# Designing a nanobody against a Geobacteraceae PIN domain protein

The binder covers a largely helical surface of a PIN domain-containing protein from Geobacteraceae. Part of this surface is a short helix and a loop bearing acidic side chains. The rest is a helix near the C-terminus, with hydrophobic and charged residues, and the tail that follows it.

Target sequence: MKLWLLDADVIIKLLEIDVFDKLVDMHDLHVASTVVFEVKHYKRDGRKILVDFRAQYIDSGRVTETFATADEMQEVLKRLPPLRRQSIHAGETESLAVLVRQEELTICTFDSAAIKTLPFLDVTERAVSAERLLRTSGLTLSPGYKLDPRLSEEYFKSNIEQGLREFVYSHSG

Starting nanobody: QVQLVESGGGLVQPGRSLRLSCAASGYSISSSLVAWYRQAPGKQRELVASILSSGLAAYADSVKGRFTISRDNGKNTVYLQMNSLKPEDTAVYYCNVALYDYWGQGTQVTVSS

Co-folded model of the target and the binder:
């Protein structure tokens, strides 16, 4: 069983399509402490649904909260080129710091800025698209459903390729 | 314990080809980004090509279209196929596993008439 590290936007999208609780029951899910703060609501059928993520998932022990120190987050930022440093937010930075520290974790994110940092942190092989996470969990959407393009494997691979190109460029003479 | 051994270098004429190998032992490279670097006399070491376990690769502009990086999952080995070699490609070539500071001893490539 893999240890999955999810970011806030992925969690919100999984709540919107009503699969998040199934994943909670199937897997050992982890979130960075900053991410817990960021999951406040989602939309379903045009309605805003409020979420108390801490009470519903963390305090109940259904999802594991993880932390990174300020020093660990700073070490992540130091490994990134200036433009990548400027483009990632606190929640993404904490999640990446936890990922670097804990070798058993696999991150699931669709934030293009975060995905592009992965080669600089040598963690590209421990990242997965939401589409891949659902498929490996045996959860496939009905053939008529349009998955948000940012959750797709194609979107994920495209951003990985761009991140790898940037990594090579920044280390080429 | 962990060893990276480069091979396949040599003296060749411009326009010819060489294939470098990087064999790892004591460590599985199957989940790591692996890269080829080179260092010419008096210059800094520079990245030439990198490859993910998926086979997705990227190249420095100076070698794009001429060099191909590949990996063999069963042999714990990464390759650099170098075609249309130029005198400017003369260098010691090193493989590196980017997860850690593991480097081989290097293999010399000399392109000269």

Residues are numbered sequentially along each chain, not by an antibody scheme. All structures and binding effects are model predictions, and experiments might show something different. Each design edits the parent, the best nanobody so far, and is compared with it.

## CDR2 and the target's C-terminal helix

What does L52E do in CDR2? Predicted affinity decreases sharply. In the parent, Leu52 lies against the target's Thr124, Glu125 and Leu164, while the variant cannot be placed reliably. The edit probably costs a hydrophobic contact and brings a negative charge close to Glu125.

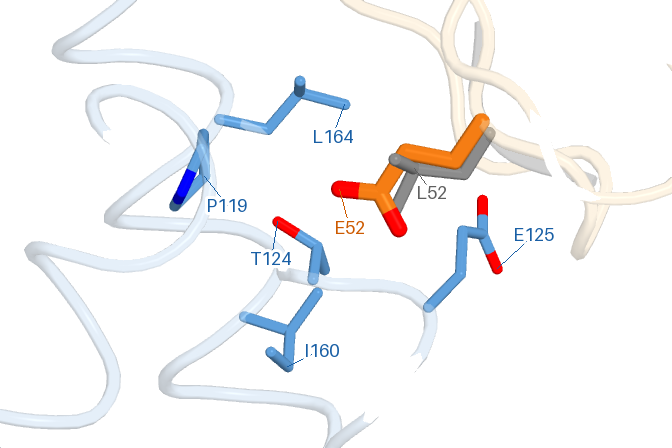
L52E is laid onto the parent's pose near the target's Thr124, Glu125 and Leu164, with the old side chain gray, the new one orange and target residues blue. Here and below, any dashes link polar atoms that lie close in one sampled model; the text follows the consensus of the predictions, so the two can differ.

How does A58F, also in CDR2, fare? This design is expected to be a much weaker binder. The small Ala58 nestles against the target's Leu164, Arg165 and Val168, and with phenylalanine no dependable pose emerges. There is probably no room for a ring so close to the helix.

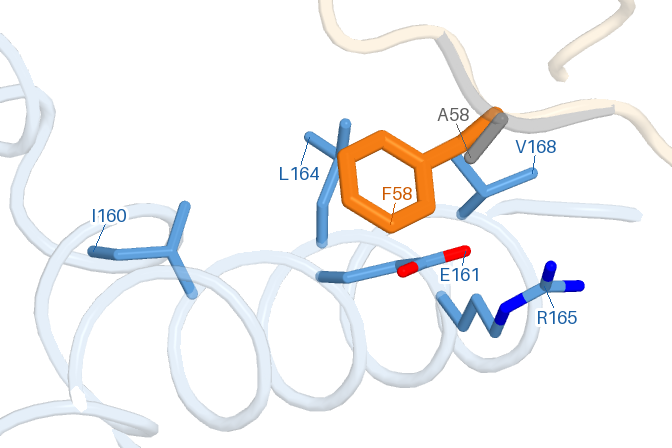
A58F is laid onto the parent's pose beside the target's Leu164, Arg165 and Val168.

What happens with L56G in the same loop? The edit is predicted to impair binding severely. Leu56 covers the target's Ile160, Glu161 and Leu164, whereas the glycine variant's position is uncertain. Removing the side chain presumably uncovers this patch and may also loosen the loop.

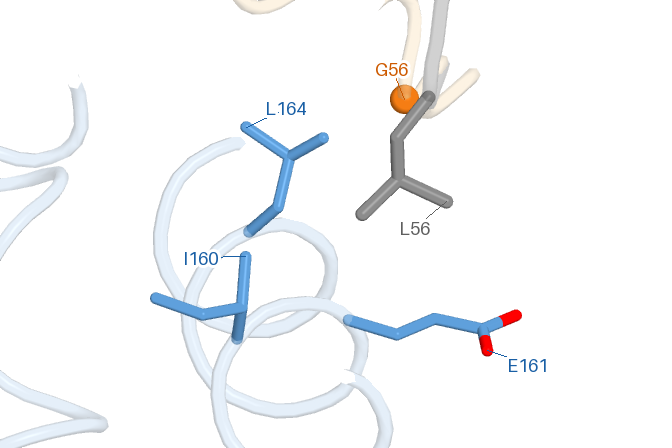
L56G is laid onto the parent's pose next to the target's Ile160, Glu161 and Leu164.

What comes of combining L33W in CDR1 with L52F and L56F? Together they are predicted to be very harmful. The parent's Leu33 touches the target's Phe167, while Leu52 and Leu56 both reach its Leu164. The variant has no convincing pose, perhaps because the rings crowd the interface, but no single edit can be blamed. The starting nanobody remains the parent.

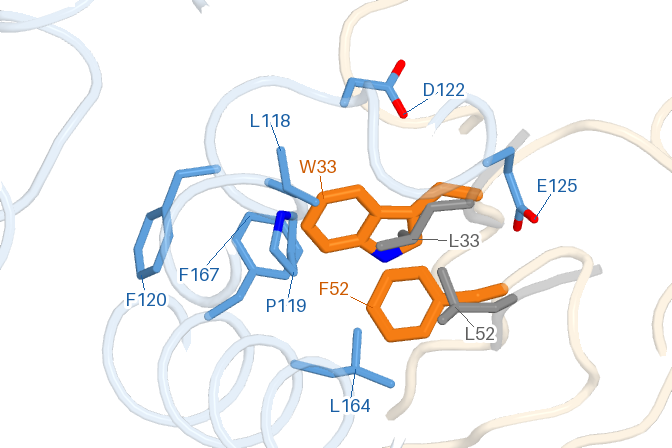
L52F and L33W are laid onto the parent's pose among target residues including Pro119, Leu164 and Phe167.

## CDR1, CDR3 and the acidic loop

What follows from A98G in CDR3? Predicted affinity increases, and the edit is kept. Both alanine and glycine only graze the target's Asp122, although the binder's Ser31 gains contact with the target's Glu125. Glycine may let the loops settle differently, but the contacts at position 98 do not explain the gain.

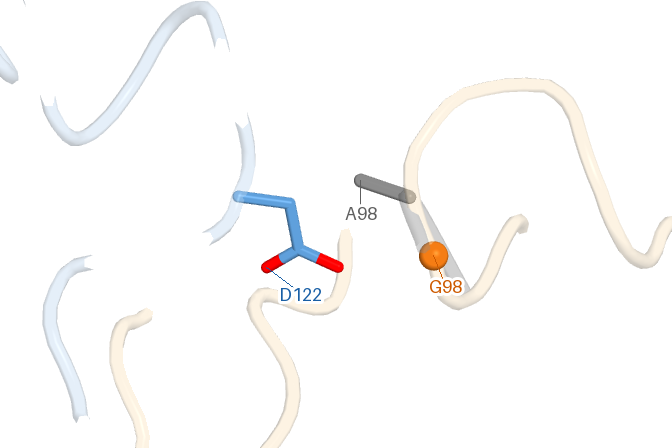
A98G is shown with the target's Asp122.

What is the effect of S32R in CDR1? It is predicted to boost binding and is carried forward with A98G. Serine hardly reaches the target's Asp122, but the long, positive arginine forms a salt bridge with it. This seems to outweigh losses at the target's far end, where the binder's Glu46 no longer rests against Gly173 and its Tyr100 loses a hydrogen bond to His171.

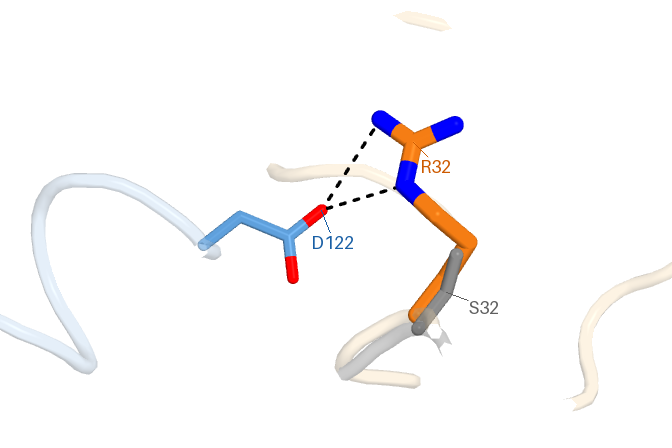
S32R is shown beside the target's Asp122.

And S31G, one residue earlier? It is predicted to be harmless but brings no gain, so the parent stays. Ser31 rests against the target's Glu125, whereas glycine only skims Asp122 and Glu125. The binder's Ser53 also loses its hydrogen bond to Glu125, but the Glu46 and Tyr100 contacts just described return, perhaps in compensation.

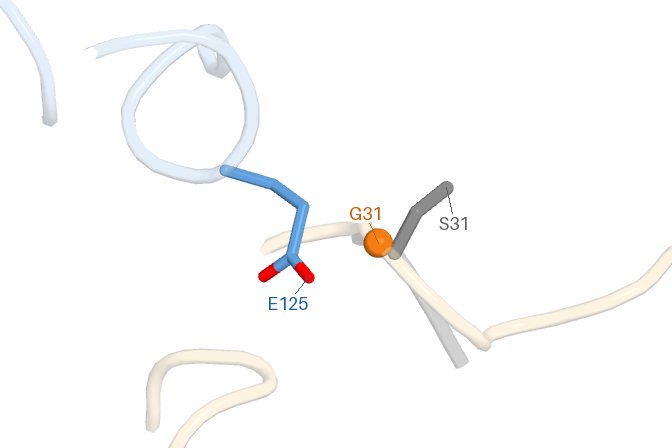
S31G is shown near the target's Glu125.

## CDR2 across the helix and loop

How do S50R and L56I in CDR2 fare together with Y100I in CDR3? The design is expected to be a far weaker binder. In the parent, Ser50 meets the target's Phe167, Leu56 lies along the C-terminal helix, and Tyr100 has no lasting contact. The variant cannot be positioned with confidence. Arginine may be too large for position 50, though the edits cannot be separated.

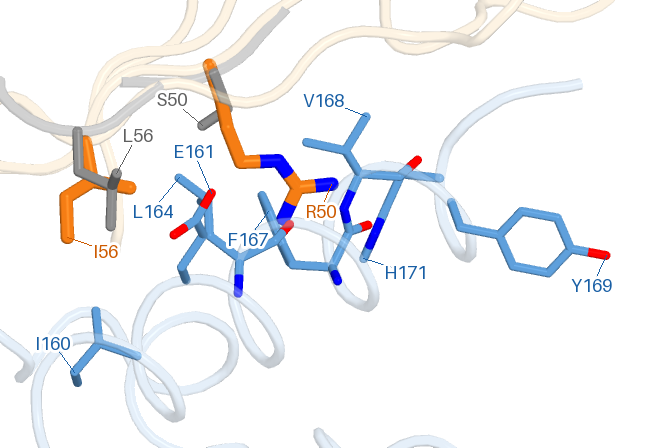
S50R and L56I are laid onto the parent's pose along target residues including Ile160, Leu164 and Phe167.

What does L52T change? It is predicted to diminish binding. Leu52 fits against the target's Thr124 and Leu164, but the shorter, more polar threonine only brushes these and Glu125. CDR1 contacts shift too: Leu33 trades the target's Pro119 for Thr124 and Glu125, and Arg32 loses its salt bridge. Leucine's hydrophobic reach probably helps seat both loops.

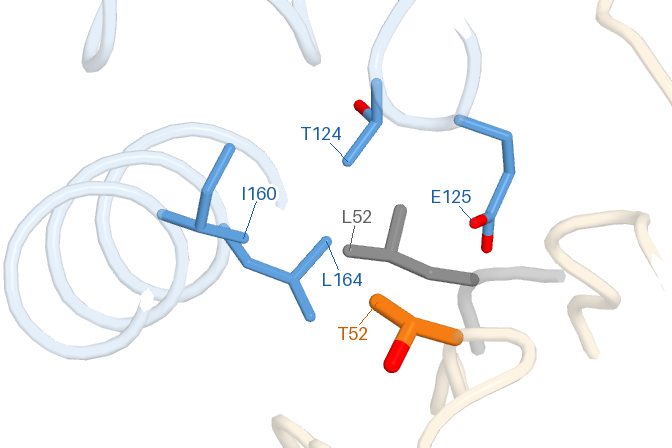
L52T is shown with the target's Thr124, Glu125 and Leu164.

What about Y59R in CDR2? Predicted affinity decreases. Tyrosine and arginine alike make only slight contact with the target's Val168, so the cause may be indirect. The binder's Leu52 and Ser53 gain contacts with the target's Glu125, but Ser31 loses its own, and Leu33 gives up both Pro119 and a backbone hydrogen bond to Asp122.

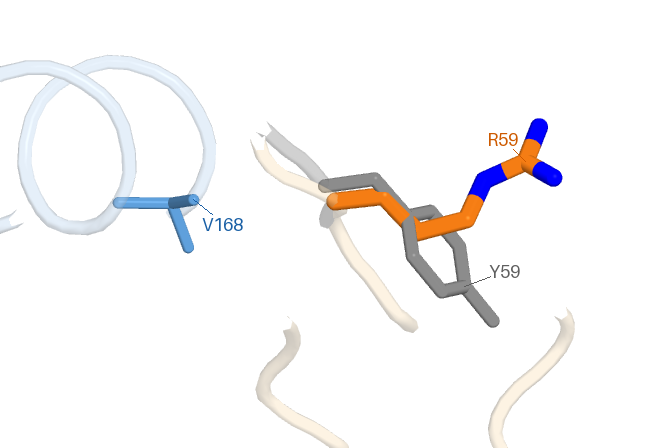
Y59R is shown near the target's Val168.

Where does L56E lead? The edit is predicted to be very harmful. Leucine's contacts with the target's Ile160, Glu161 and Leu164 give way to an uncertain pose. A carboxylate here would probably be repelled by Glu161 and be costly to bury against the hydrophobic side chains.

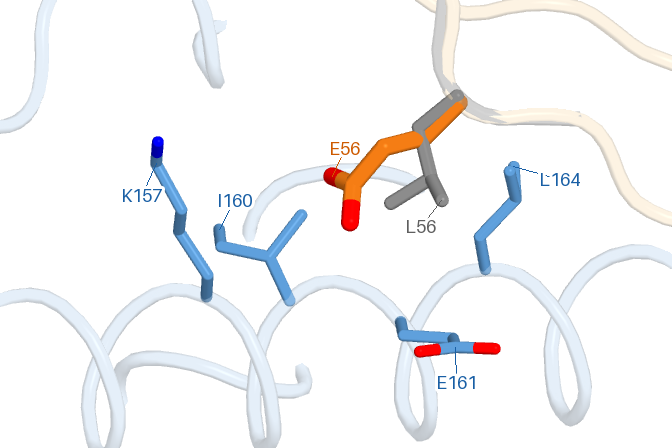
L56E is laid onto the parent's pose near the target's Lys157, Ile160, Glu161 and Leu164.

What does L52E do now that the parent carries A98G and S32R? Again it is predicted to impair binding severely. Leu52 contacts the target's Thr124 and Leu164, and glutamate leaves no trustworthy pose. Together with L52T, this suggests that a polar side chain suits the site poorly and a negative one still less. The parent is unchanged.

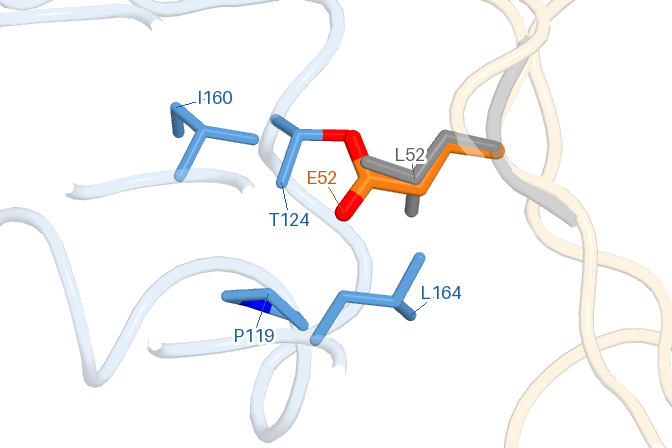
L52E is laid onto the parent's pose by the target's Pro119, Thr124, Ile160 and Leu164.

## CDR3 and the target's phenylalanines

What results from S31T in CDR1, Y59S in CDR2 and L99I in CDR3 together? The design is expected to be a stronger binder and becomes the parent. Thr31 keeps serine's contact with the target's Glu125, and Ser59, like tyrosine, scarcely meets Val168. The clearest change is at position 99, where leucine only grazed the target's Phe167 but isoleucine fits against Phe120, Asp122 and Phe167. Its branched shape may suit this aromatic patch, though no edit can take sole credit.

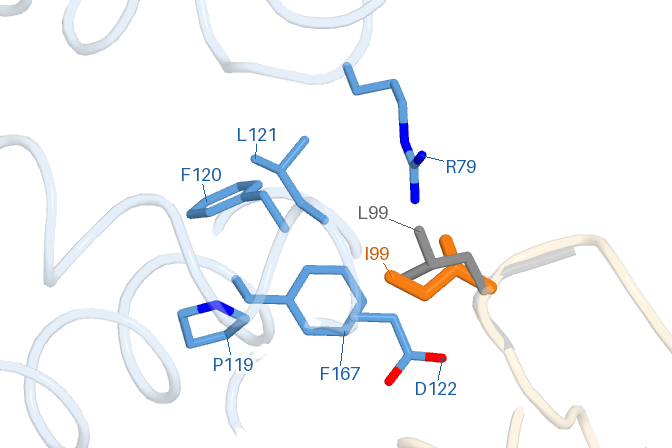
L99I is shown among target residues including Phe120, Asp122 and Phe167.

What happens next with I99D? Predicted affinity decreases steeply. Aspartate gains a salt bridge with the target's Arg79 and a backbone hydrogen bond to Asp122, but loses isoleucine's contacts with Phe120 and Phe167. In CDR1, Thr31 leaves the target's Glu125 and Leu33 loses its hold on Pro119 and Asp122. The new polar bonds apparently cannot repay these losses, particularly with a negative charge beside Asp122.

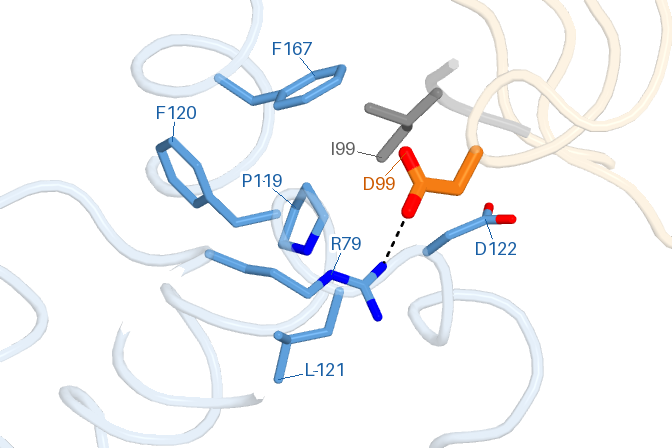
I99D is shown with the target's Arg79, Phe120, Asp122 and Phe167.

## CDR1 and CDR2 on the charged residues

How does the combination of R32G, S53D and L56S fare? It is predicted to diminish binding greatly, and the nanobody adopts a different pose. Arg32's salt bridge to the target's Asp122 is gone, and Gly32 merely brushes Arg165. Position 53 exchanges a hydrogen bond with Glu125 for a salt bridge with Arg165, while position 56 leaves Ile160 and Glu161 to skim Val168, Tyr169 and Ser172. The new charge pair seems unable to replace the old contacts, but each edit's share is unknown.

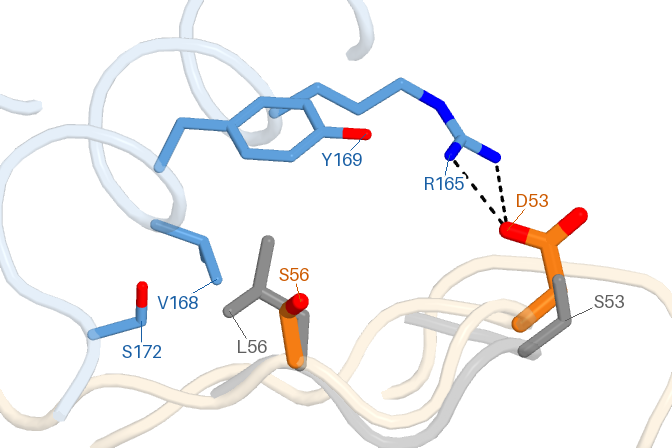
L56S and S53D are shown with the old binder laid onto the new pose, near the target's Arg165, Val168, Tyr169 and Ser172.

What does L56Q do? Predicted affinity is essentially unchanged, and the parent is retained. Leucine contacts the target's Ile160 and Glu161, while glutamine keeps Ile160 and adds a hydrogen bond to the backbone of Lys157. Set beside L56G and L56E in earlier parents, this suggests that the site accepts polarity if the side chain is long enough and uncharged.

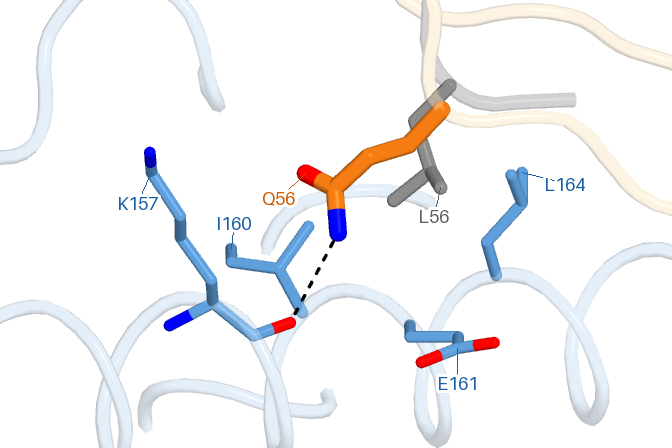
L56Q is shown with the target's Lys157, Ile160, Glu161 and Leu164.

## The whole interface

The best design carries S31T, S32R, Y59S, A98G and L99I. It is expected to be a much stronger binder than the starting nanobody, and its interface is predicted with confidence.

Final nanobody: QVQLVESGGGLVQPGRSLRLSCAASGYSISTRLVAWYRQAPGKQRELVASILSSGLAASADSVKGRFTISRDNGKNTVYLQMNSLKPEDTAVYYCNVGIYDYWGQGTQVTVSS

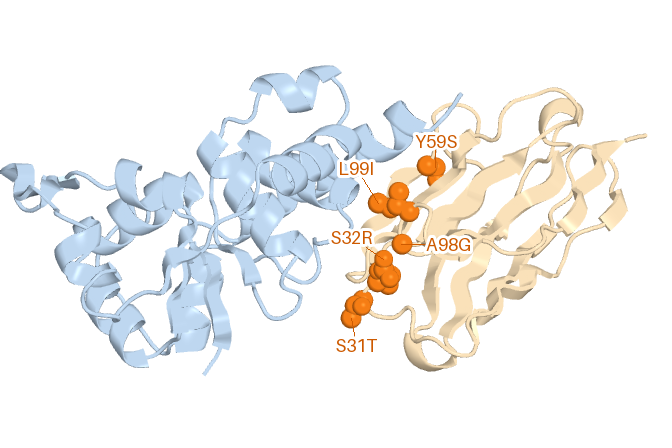
The final complex has the target in pale blue and the binder in pale orange, with side chains that differ from the start as orange spheres.

The predictions favor hydrophobic side chains that fit closely: leucine at binder position 52 against the target's Thr124 and Leu164, a small residue at 58 against its helix, and isoleucine at 99 against its Phe120 and Phe167. Position 56 takes leucine or glutamine beside the target's Ile160. At the acidic loop, they favor arginine at 32 to pair with the target's Asp122, along with glycine at 98, while position 31 is more tolerant.

The binder's Leu33, Leu47 and Ser50 also contact the target's Phe167, its Ser53 bonds to Glu125, and its Glu46 and Leu47 hold the target's tail, though none of these was edited alone. The predictions argue against negative charge at 52, 56 or 99, threonine at 52, glycine at 56, a bulky ring at 58 and arginine at 59. On this surface, a new salt bridge appears to be a poor exchange for well-fitted hydrophobic contact.